User: My target is the PTS EIIB type-3 domain-containing protein from Enterococcus: MEKVVFIDRSTLAGSLIKIFARNIQLLSEDQISVTVVTPERLANYRFAQEKLVLVDPLLSLTDPMIKQAIPPRIKRLSFPVNHYSGMNTEAILELIQQA

My starting nanobody is: EVQLVESGGGLVQPGGSLTLSCAASGFTFSDVDLAWYRQAPGKKRELVAGINILGITLYMDSVKGRFTISRDNAKNSVYLQMNSLRAEDTAVYYCAAIGLEDGEAYLYWGQGTLVTVSS

Folding the sequences together gives this model.
């Protein structure tokens, strides 16, 4: 089982990340475990052996909160905007598998 | 204790309309995202439409412009309005509630309601 983290935007910003997270787990037949972390919990989240961190497209990888919280050894990417808005879960699954 | 009960399925002719309903209980409805999935014979279950806690929606490409998801938090219910139905929309439709527990996404399923589009 591979572990991935989705970093959500604040719930007040209207994210769809939980739906994507669950659909990825379903499409992977539970071979990928997805944890959703909100900005409020990120400073205290303990990363371990996660394969990849995907960050909500409204957040920036250069935001000090994001940059400081994710260990340099863990790959991080912005959630691709075209796949987010187009609900292309298969493309996101493929991105996770190739990472 | 968690229950999701779909209703509104049935037989309809191509071009017709149906409204699916899903009544929820056993959890705080306003805290979860809702979705409709469907499963046609011999196919994997696929996400049709979703709606988050703020009412922001998403749709699979083949149903955009024809289907509308909505939620009514006062009635603990989620709906799928299906217009311009086609034979390929024939499937069992499932209501799903998607929330977080300790950072992990979880999903509760309904039992499904059958939609048959046939002349």
């Amino acid at each position: 089982m591979e572990k991935v983290v989705f970093i959500d935007r604040s719930t007040l910003a209207g994210s769809l990340i939980k739906i994507f997270a669950r659909n990825i787990q379903l499409l992977s037949e539970d071979q990928i475990s997805v944890t959703v972390v909100t900005p409020e919990r990120l400073a205290n989240y303990r990363f371990a052996q996660e394969k990849l961190v995907l960050v909500d497209p409204l957040l920036s990888l250069t935001d000090p909160m994001i940059k400081q919280a994710i260990p340099p050894r863990i790959k991080r990417l912005s959630f691709p905007v075209n796949h987010y808005s187009g609900m292309n879960t298969e493309a996101i699954l493929e991105l996770i598998q190739q990472a | 204790e968690v229950q999701l009960v779909e209703s509104g399925g049935g037989l309809v002719q191509p071009g017709g309309s149906l409204t699916l309903s899903c009544a929820a209980s056993g959890f705080t409805f306003s805290d979860v995202d809702l979705a409709w999935y469907r499963q046609a014979p011999g196919k994997k279950r696929e996400l049709v439409a979703g709606i988050n806690i703020l009412g922001i929606t998403l749709y699979m490409d083949s149903v955009k412009g024809r289907f509308t998801i909505s939620r009514d938090n006062a009635k603990n219910s989620v709906y799928l309005q299906m217009n311009s139905l086609r034979a390929e929309d024939t499937a069992v439709y499932y209501c799903a509630a998607i929330g977080l527990e300790d950072g992990e996404a979880y999903l509760y399923w309904g039992q499904g309601t059958l939609v048959t589009v046939s002349s």

How does it sit?

Advisor: The structures and the shifts in binding are all computed, not measured. Numbering runs sequentially along each chain.

The binder's CDR3 lies against target K18, I19 and R22 and pairs with the strand at target V36. CDR2 covers the target's G14 to L16 loop, while D33 in CDR1 forms a salt bridge with target K18. Framework residues Y37 and W109 rest on target L26. Each round is compared with the reference, the best design so far.

User: Binder L107 in CDR3 rests against target R22. Is L to Q at position 107 a gain-of-affinity replacement?

Advisor: Yes, predicted affinity improves, and this becomes the reference. Q107 keeps the contact and adds a hydrogen bond to target R22, so an amide probably suits that charged neighbour better. Binder A105 also gains contact with target A21.

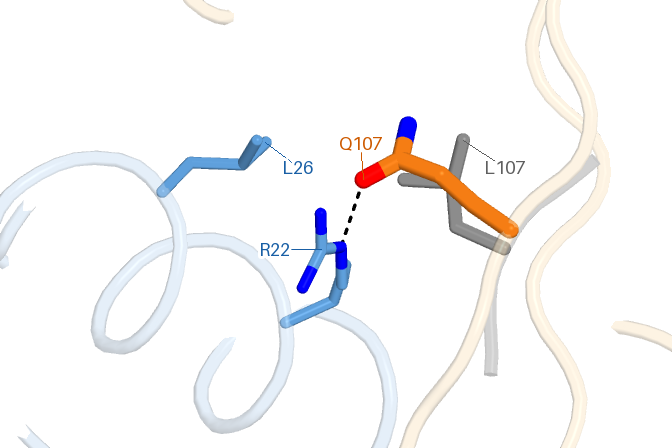
L to Q at position 107, with the old side chain gray, the new one orange, and target R22 and L26 blue. In every panel, a dashed line is a polar contact in that particular model; only those that persist from model to model count as bonds in the text.

User: Binder I56 in CDR2 covers target G14 and L16, and G99 in CDR3 grazes target K18. Is I to R at position 56 with G to R at position 99 a downgrade?

Advisor: Yes, a large predicted downgrade, so the reference stays. The variant cannot be placed reliably. Two long, positive side chains may fit poorly near target L16 and K18, but neither can be singled out.

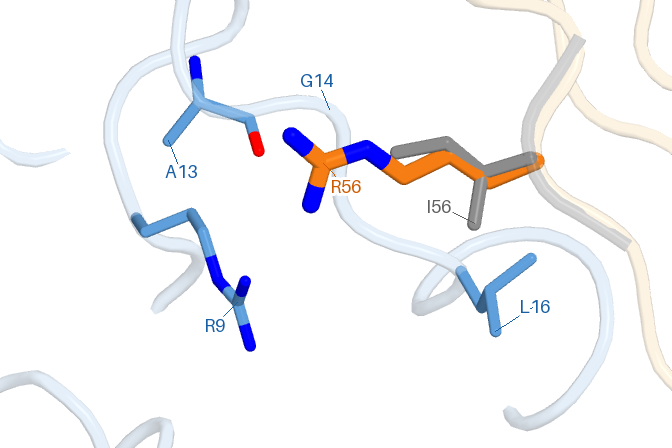
I to R at position 56, overlaid on the reference pose near target G14 and L16.

User: Binder A105 in CDR3 touches target A21 and R22, and its backbone hydrogen-bonds to target Q25. Which direction does binding move with A to P at position 105?

Advisor: Upward in the prediction, and the proline is kept. It stays against target R22 but loses the hydrogen bond, while binder E104 gains one to target T35. Proline restricts the backbone, which may hold CDR3 in a useful shape.

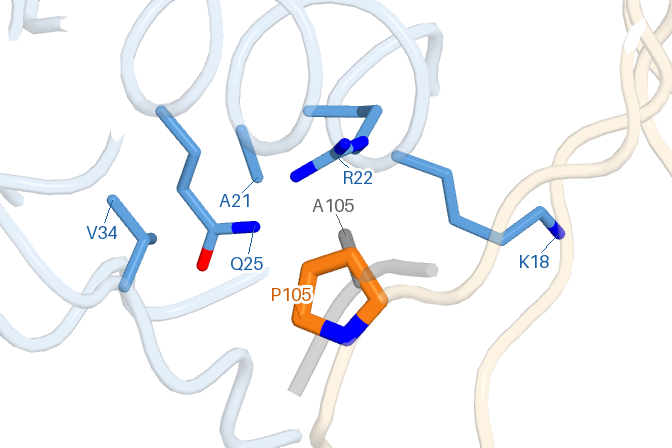
A to P at position 105, beside target A21, R22 and Q25.

User: In CDR3, I98 contacts target K18, I19 and R22, and G103 shares a backbone hydrogen bond with target V36. Does I to E at position 98 with G to M at position 103 gain affinity?

Advisor: No, predicted affinity falls sharply, and both are dropped. No dependable pose emerges. Burying a charge or crowding the strand pairing could each be responsible.

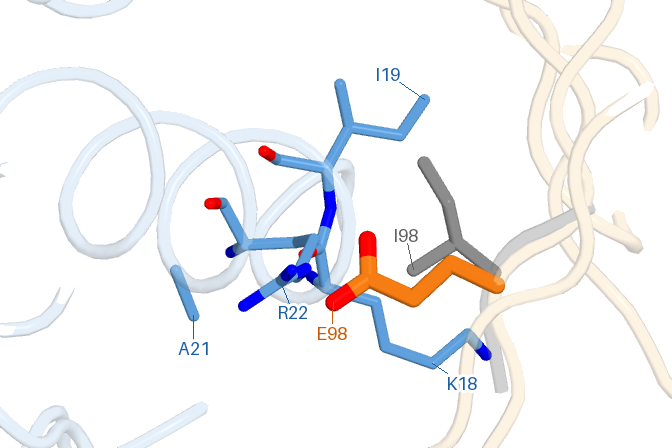
I to E at position 98, overlaid on the reference pose near target K18, I19 and R22.

User: Binder Y59 in CDR2 skims target G86 and M87, and binder P105 meets target R22. Should Y to F at position 59 with P to D at position 105 count as a downgrade?

Advisor: Yes, a large one as modelled, so neither is kept. F59 remains peripheral, and D105 touches target V36 and forms a salt bridge with target R22. However, binder Y37 and G103 lose their hydrogen bonds, and binder L100 leaves target K18. The new charge pair apparently cannot offset those losses.

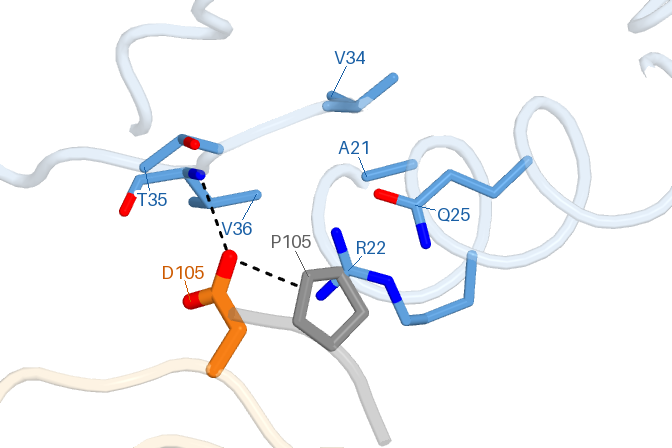
P to D at position 105, beside target R22 and V36.

User: Binder L58 in CDR2 nestles among target L16, F20 and M87, while binder G103 pairs with target V36. Where does binding go with L to F at position 58 and G to D at position 103?

Advisor: Downward, by prediction, and the reference holds. Of those three partners, F58 retains only target M87. D103 keeps the backbone bond, touches target T35 and forms a salt bridge with target R41, while binder D33 loses its packing against target K18. Poorer packing may explain the decline, though the replacements are not separated here.

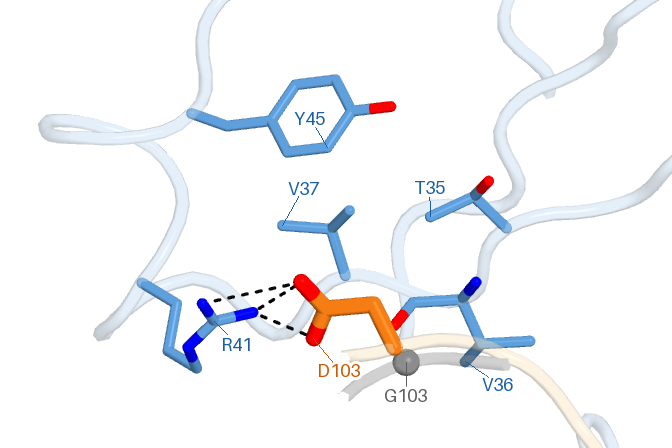
G to D at position 103, beside target T35, V36 and R41.

User: Binder N52 in CDR2 hydrogen-bonds to the backbone of target G14 and S15 and touches target L16. Is N to Q at position 52 a gain-of-affinity replacement?

Advisor: No, it greatly reduces computed affinity and is set aside. The binder's placement becomes uncertain, suggesting that a longer amide does not fit against this loop.

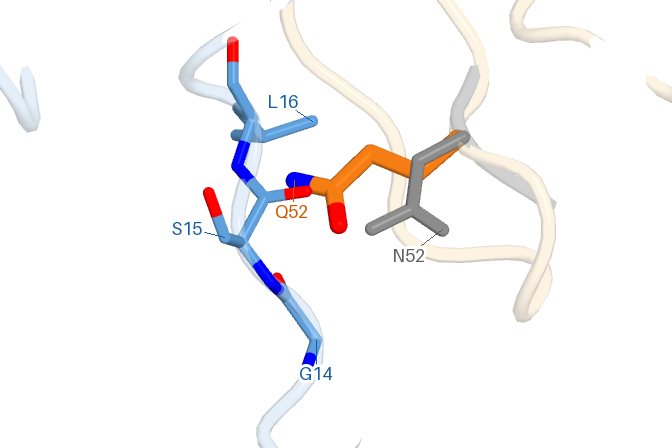
N to Q at position 52, overlaid on the reference pose near target G14, S15 and L16.

User: Binder I56 now rests on target G14, and binder P105 on target R22. Is I to G at position 56 with P to V at position 105 a downgrade?

Advisor: Yes, a predicted downgrade, so both are discarded. G56 only brushes target L16. V105 still meets target R22, but binder I98 no longer does, and binder E104 loses its bond to target T35. Either replacement might loosen its loop.

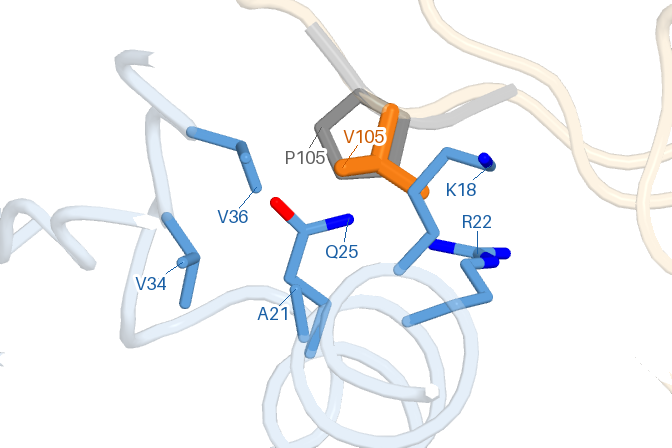
P to V at position 105, beside target A21, R22 and Q25.

User: Binder G50 in CDR2 hardly reaches target I19. Which way does binding move with G to S at position 50?

Advisor: Nowhere; predicted binding stays about flat, and glycine remains. Serine sits against target I19, so a small side chain seems tolerated without adding much.

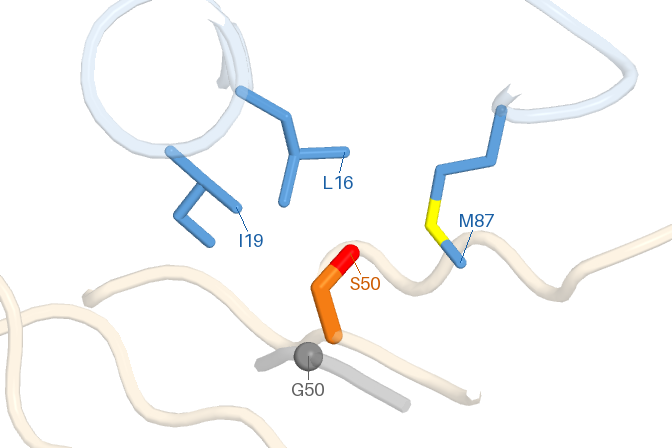
G to S at position 50, beside target L16, I19 and M87.

User: Binder N52 bonds to target G14 and S15, and T57, also in CDR2, grazes target L16. Does N to G at position 52 with T to A at position 57 gain affinity?

Advisor: Yes, modelled affinity improves, and both enter the reference. G52 and A57 only skim target L16, the asparagine's hydrogen bonds are gone, and binder I98 loses contact with target R22. The contacts do not explain the gain, and neither replacement can take sole credit.

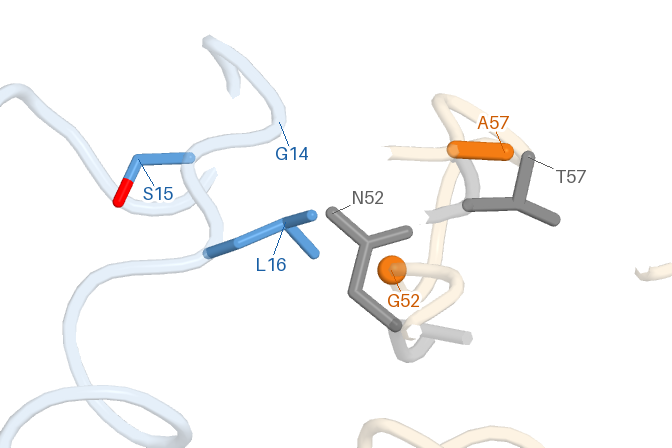
N to G at position 52 and T to A at position 57, beside target G14, S15 and L16.

User: Binder G103 still pairs with target V36. Is G to D at position 103, on its own, a downgrade?

Advisor: Yes, a steep predicted downgrade, so glycine stays. D103 keeps the backbone bond and adds a salt bridge with target R41, so the contacts offer no explanation. The loop may need glycine's backbone freedom.

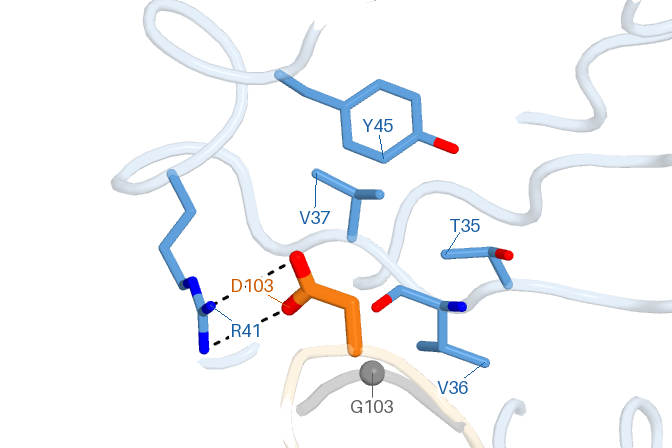
G to D at position 103, near target V36, R41 and Y45.

User: Binder L58 now contacts target L16, F20, Y84, S85 and M87. Which direction does binding take with L to G at position 58?

Advisor: Far downward in the prediction, and leucine is retained. No trustworthy pose is found, probably because removing the side chain leaves a largely hydrophobic patch unfilled.

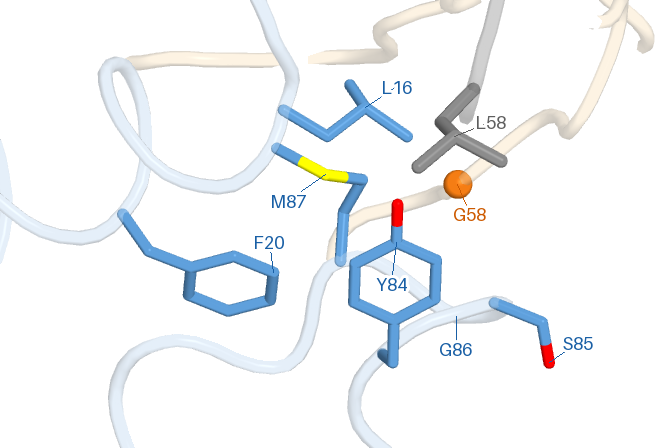
L to G at position 58, overlaid on the reference pose near target L16, F20 and M87.

User: Binder I53 in CDR2 lightly brushes target K18. Is I to M at position 53 a gain-of-affinity replacement?

Advisor: No, expected affinity is essentially unchanged, and the reference stands. Methionine makes the same glancing contact, suggesting that this side chain contributes little.

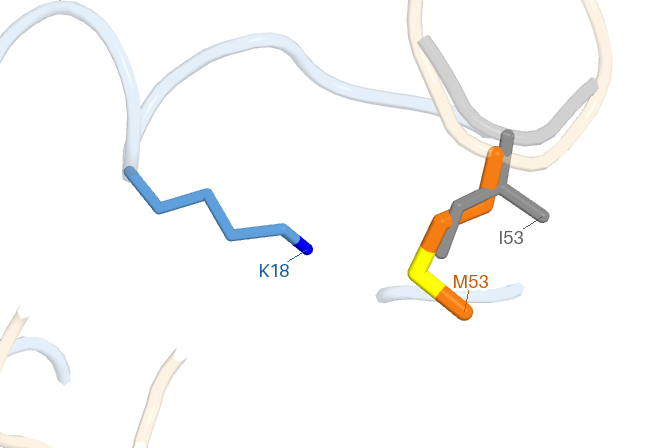
I to M at position 53, beside target K18.

User: Binder L58 fills the patch around target F20, and binder P105 now touches target A21, R22 and Q25. Is L to F at position 58 with P to L at position 105 a downgrade?

Advisor: Yes, predicted binding weakens, and neither carries forward. F58 contacts target L16, I19 and M87, giving up F20, Y84 and S85, while L105 trades target Q25 for K18. Framework contacts shift too: binder K44 gains a salt bridge with target E29, and binder K64 loses its hydrogen bond to target S85. The flat ring may fit less well, or CDR3 may miss proline's rigidity.

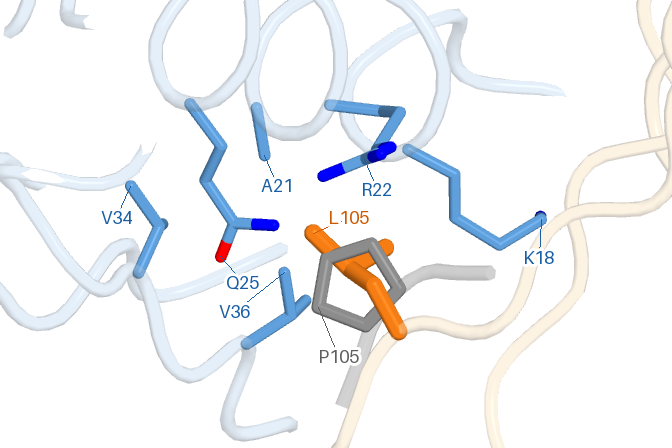
P to L at position 105, beside target K18, A21 and R22.

User: Binder L58 occupies that same patch, and binder Q107 hydrogen-bonds to target R22. Where does binding move with L to Y at position 58 and Q to Y at position 107?

Advisor: Sharply downward, as computed, leaving the reference in place. The variant has no reliable placement. Either bulky ring could disrupt a close fit.

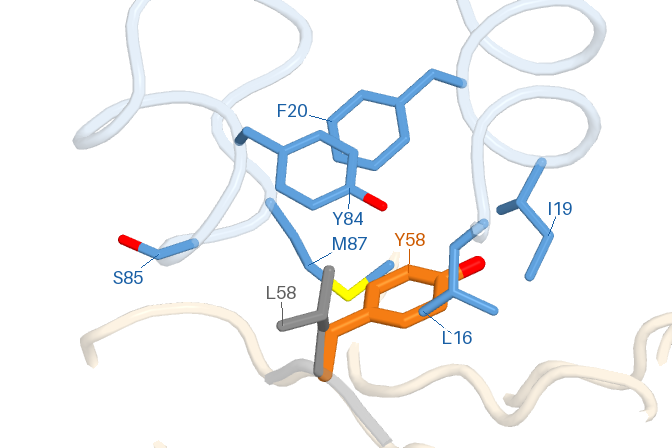
L to Y at position 58, overlaid on the reference pose near target L16, F20 and M87.

User: Binder G50 lies just within reach of target L16, I19 and M87. Does G to I at position 50 gain affinity?

Advisor: No, predicted affinity drops greatly, and glycine is kept. The binder adopts a different pose, with I50 against target Y84. The original site probably has room for serine but not for a larger, branched side chain.

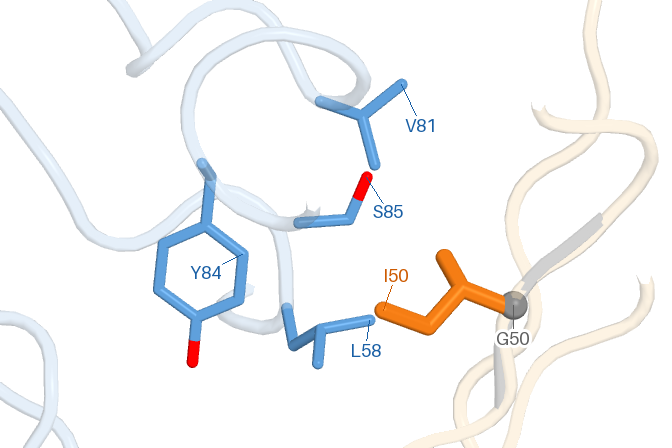
G to I at position 50, with the reference binder overlaid on the new pose near target Y84 and S85.

User: Which design is best overall?

Advisor: The one combining L to Q at position 107, A to P at position 105, N to G at position 52 and T to A at position 57. It is predicted to bind far better than the start, with a confidently modelled interface.

Its sequence is: EVQLVESGGGLVQPGGSLTLSCAASGFTFSDVDLAWYRQAPGKKRELVAGIGILGIALYMDSVKGRFTISRDNAKNSVYLQMNSLRAEDTAVYYCAAIGLEDGEPYQYWGQGTLVTVSS

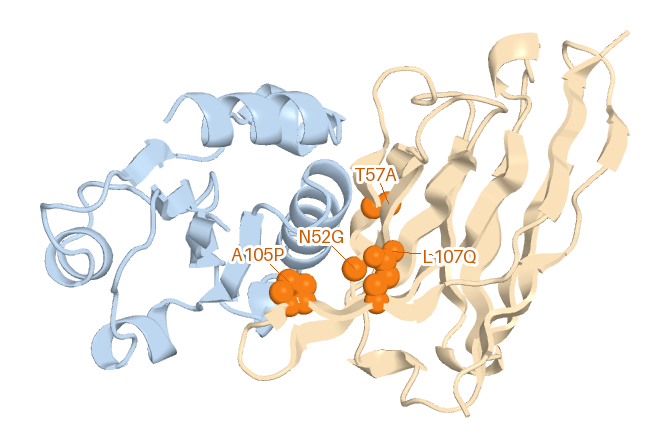
The final complex, with the target pale blue, the binder pale orange, and side chains that differ from the start as orange spheres.

User: What does this target want from a binder?

Advisor: The predictions favor leucine at binder position 58, against target L16, F20 and M87. In CDR3, they favor glycine at 103 to pair with target V36, proline at 105 against the helix, and glutamine at 107 to hydrogen-bond with target R22. In CDR2, small residues at 52 and 57 are favored as a pair.

Binder D33, I98 and L100 surround target K18 with a negative charge and aliphatic packing, and binder Y37 and W109 cover target L26, though none of these is varied alone.

The predictions argue against bulk at binder position 50, a longer amide at 52 and glycine at 58. Aromatics at 58 also fare poorly, although they appear only in paired replacements. A new salt bridge is no guarantee either: every variant with aspartate at binder position 103 or 105 gains one, yet is predicted to bind more weakly.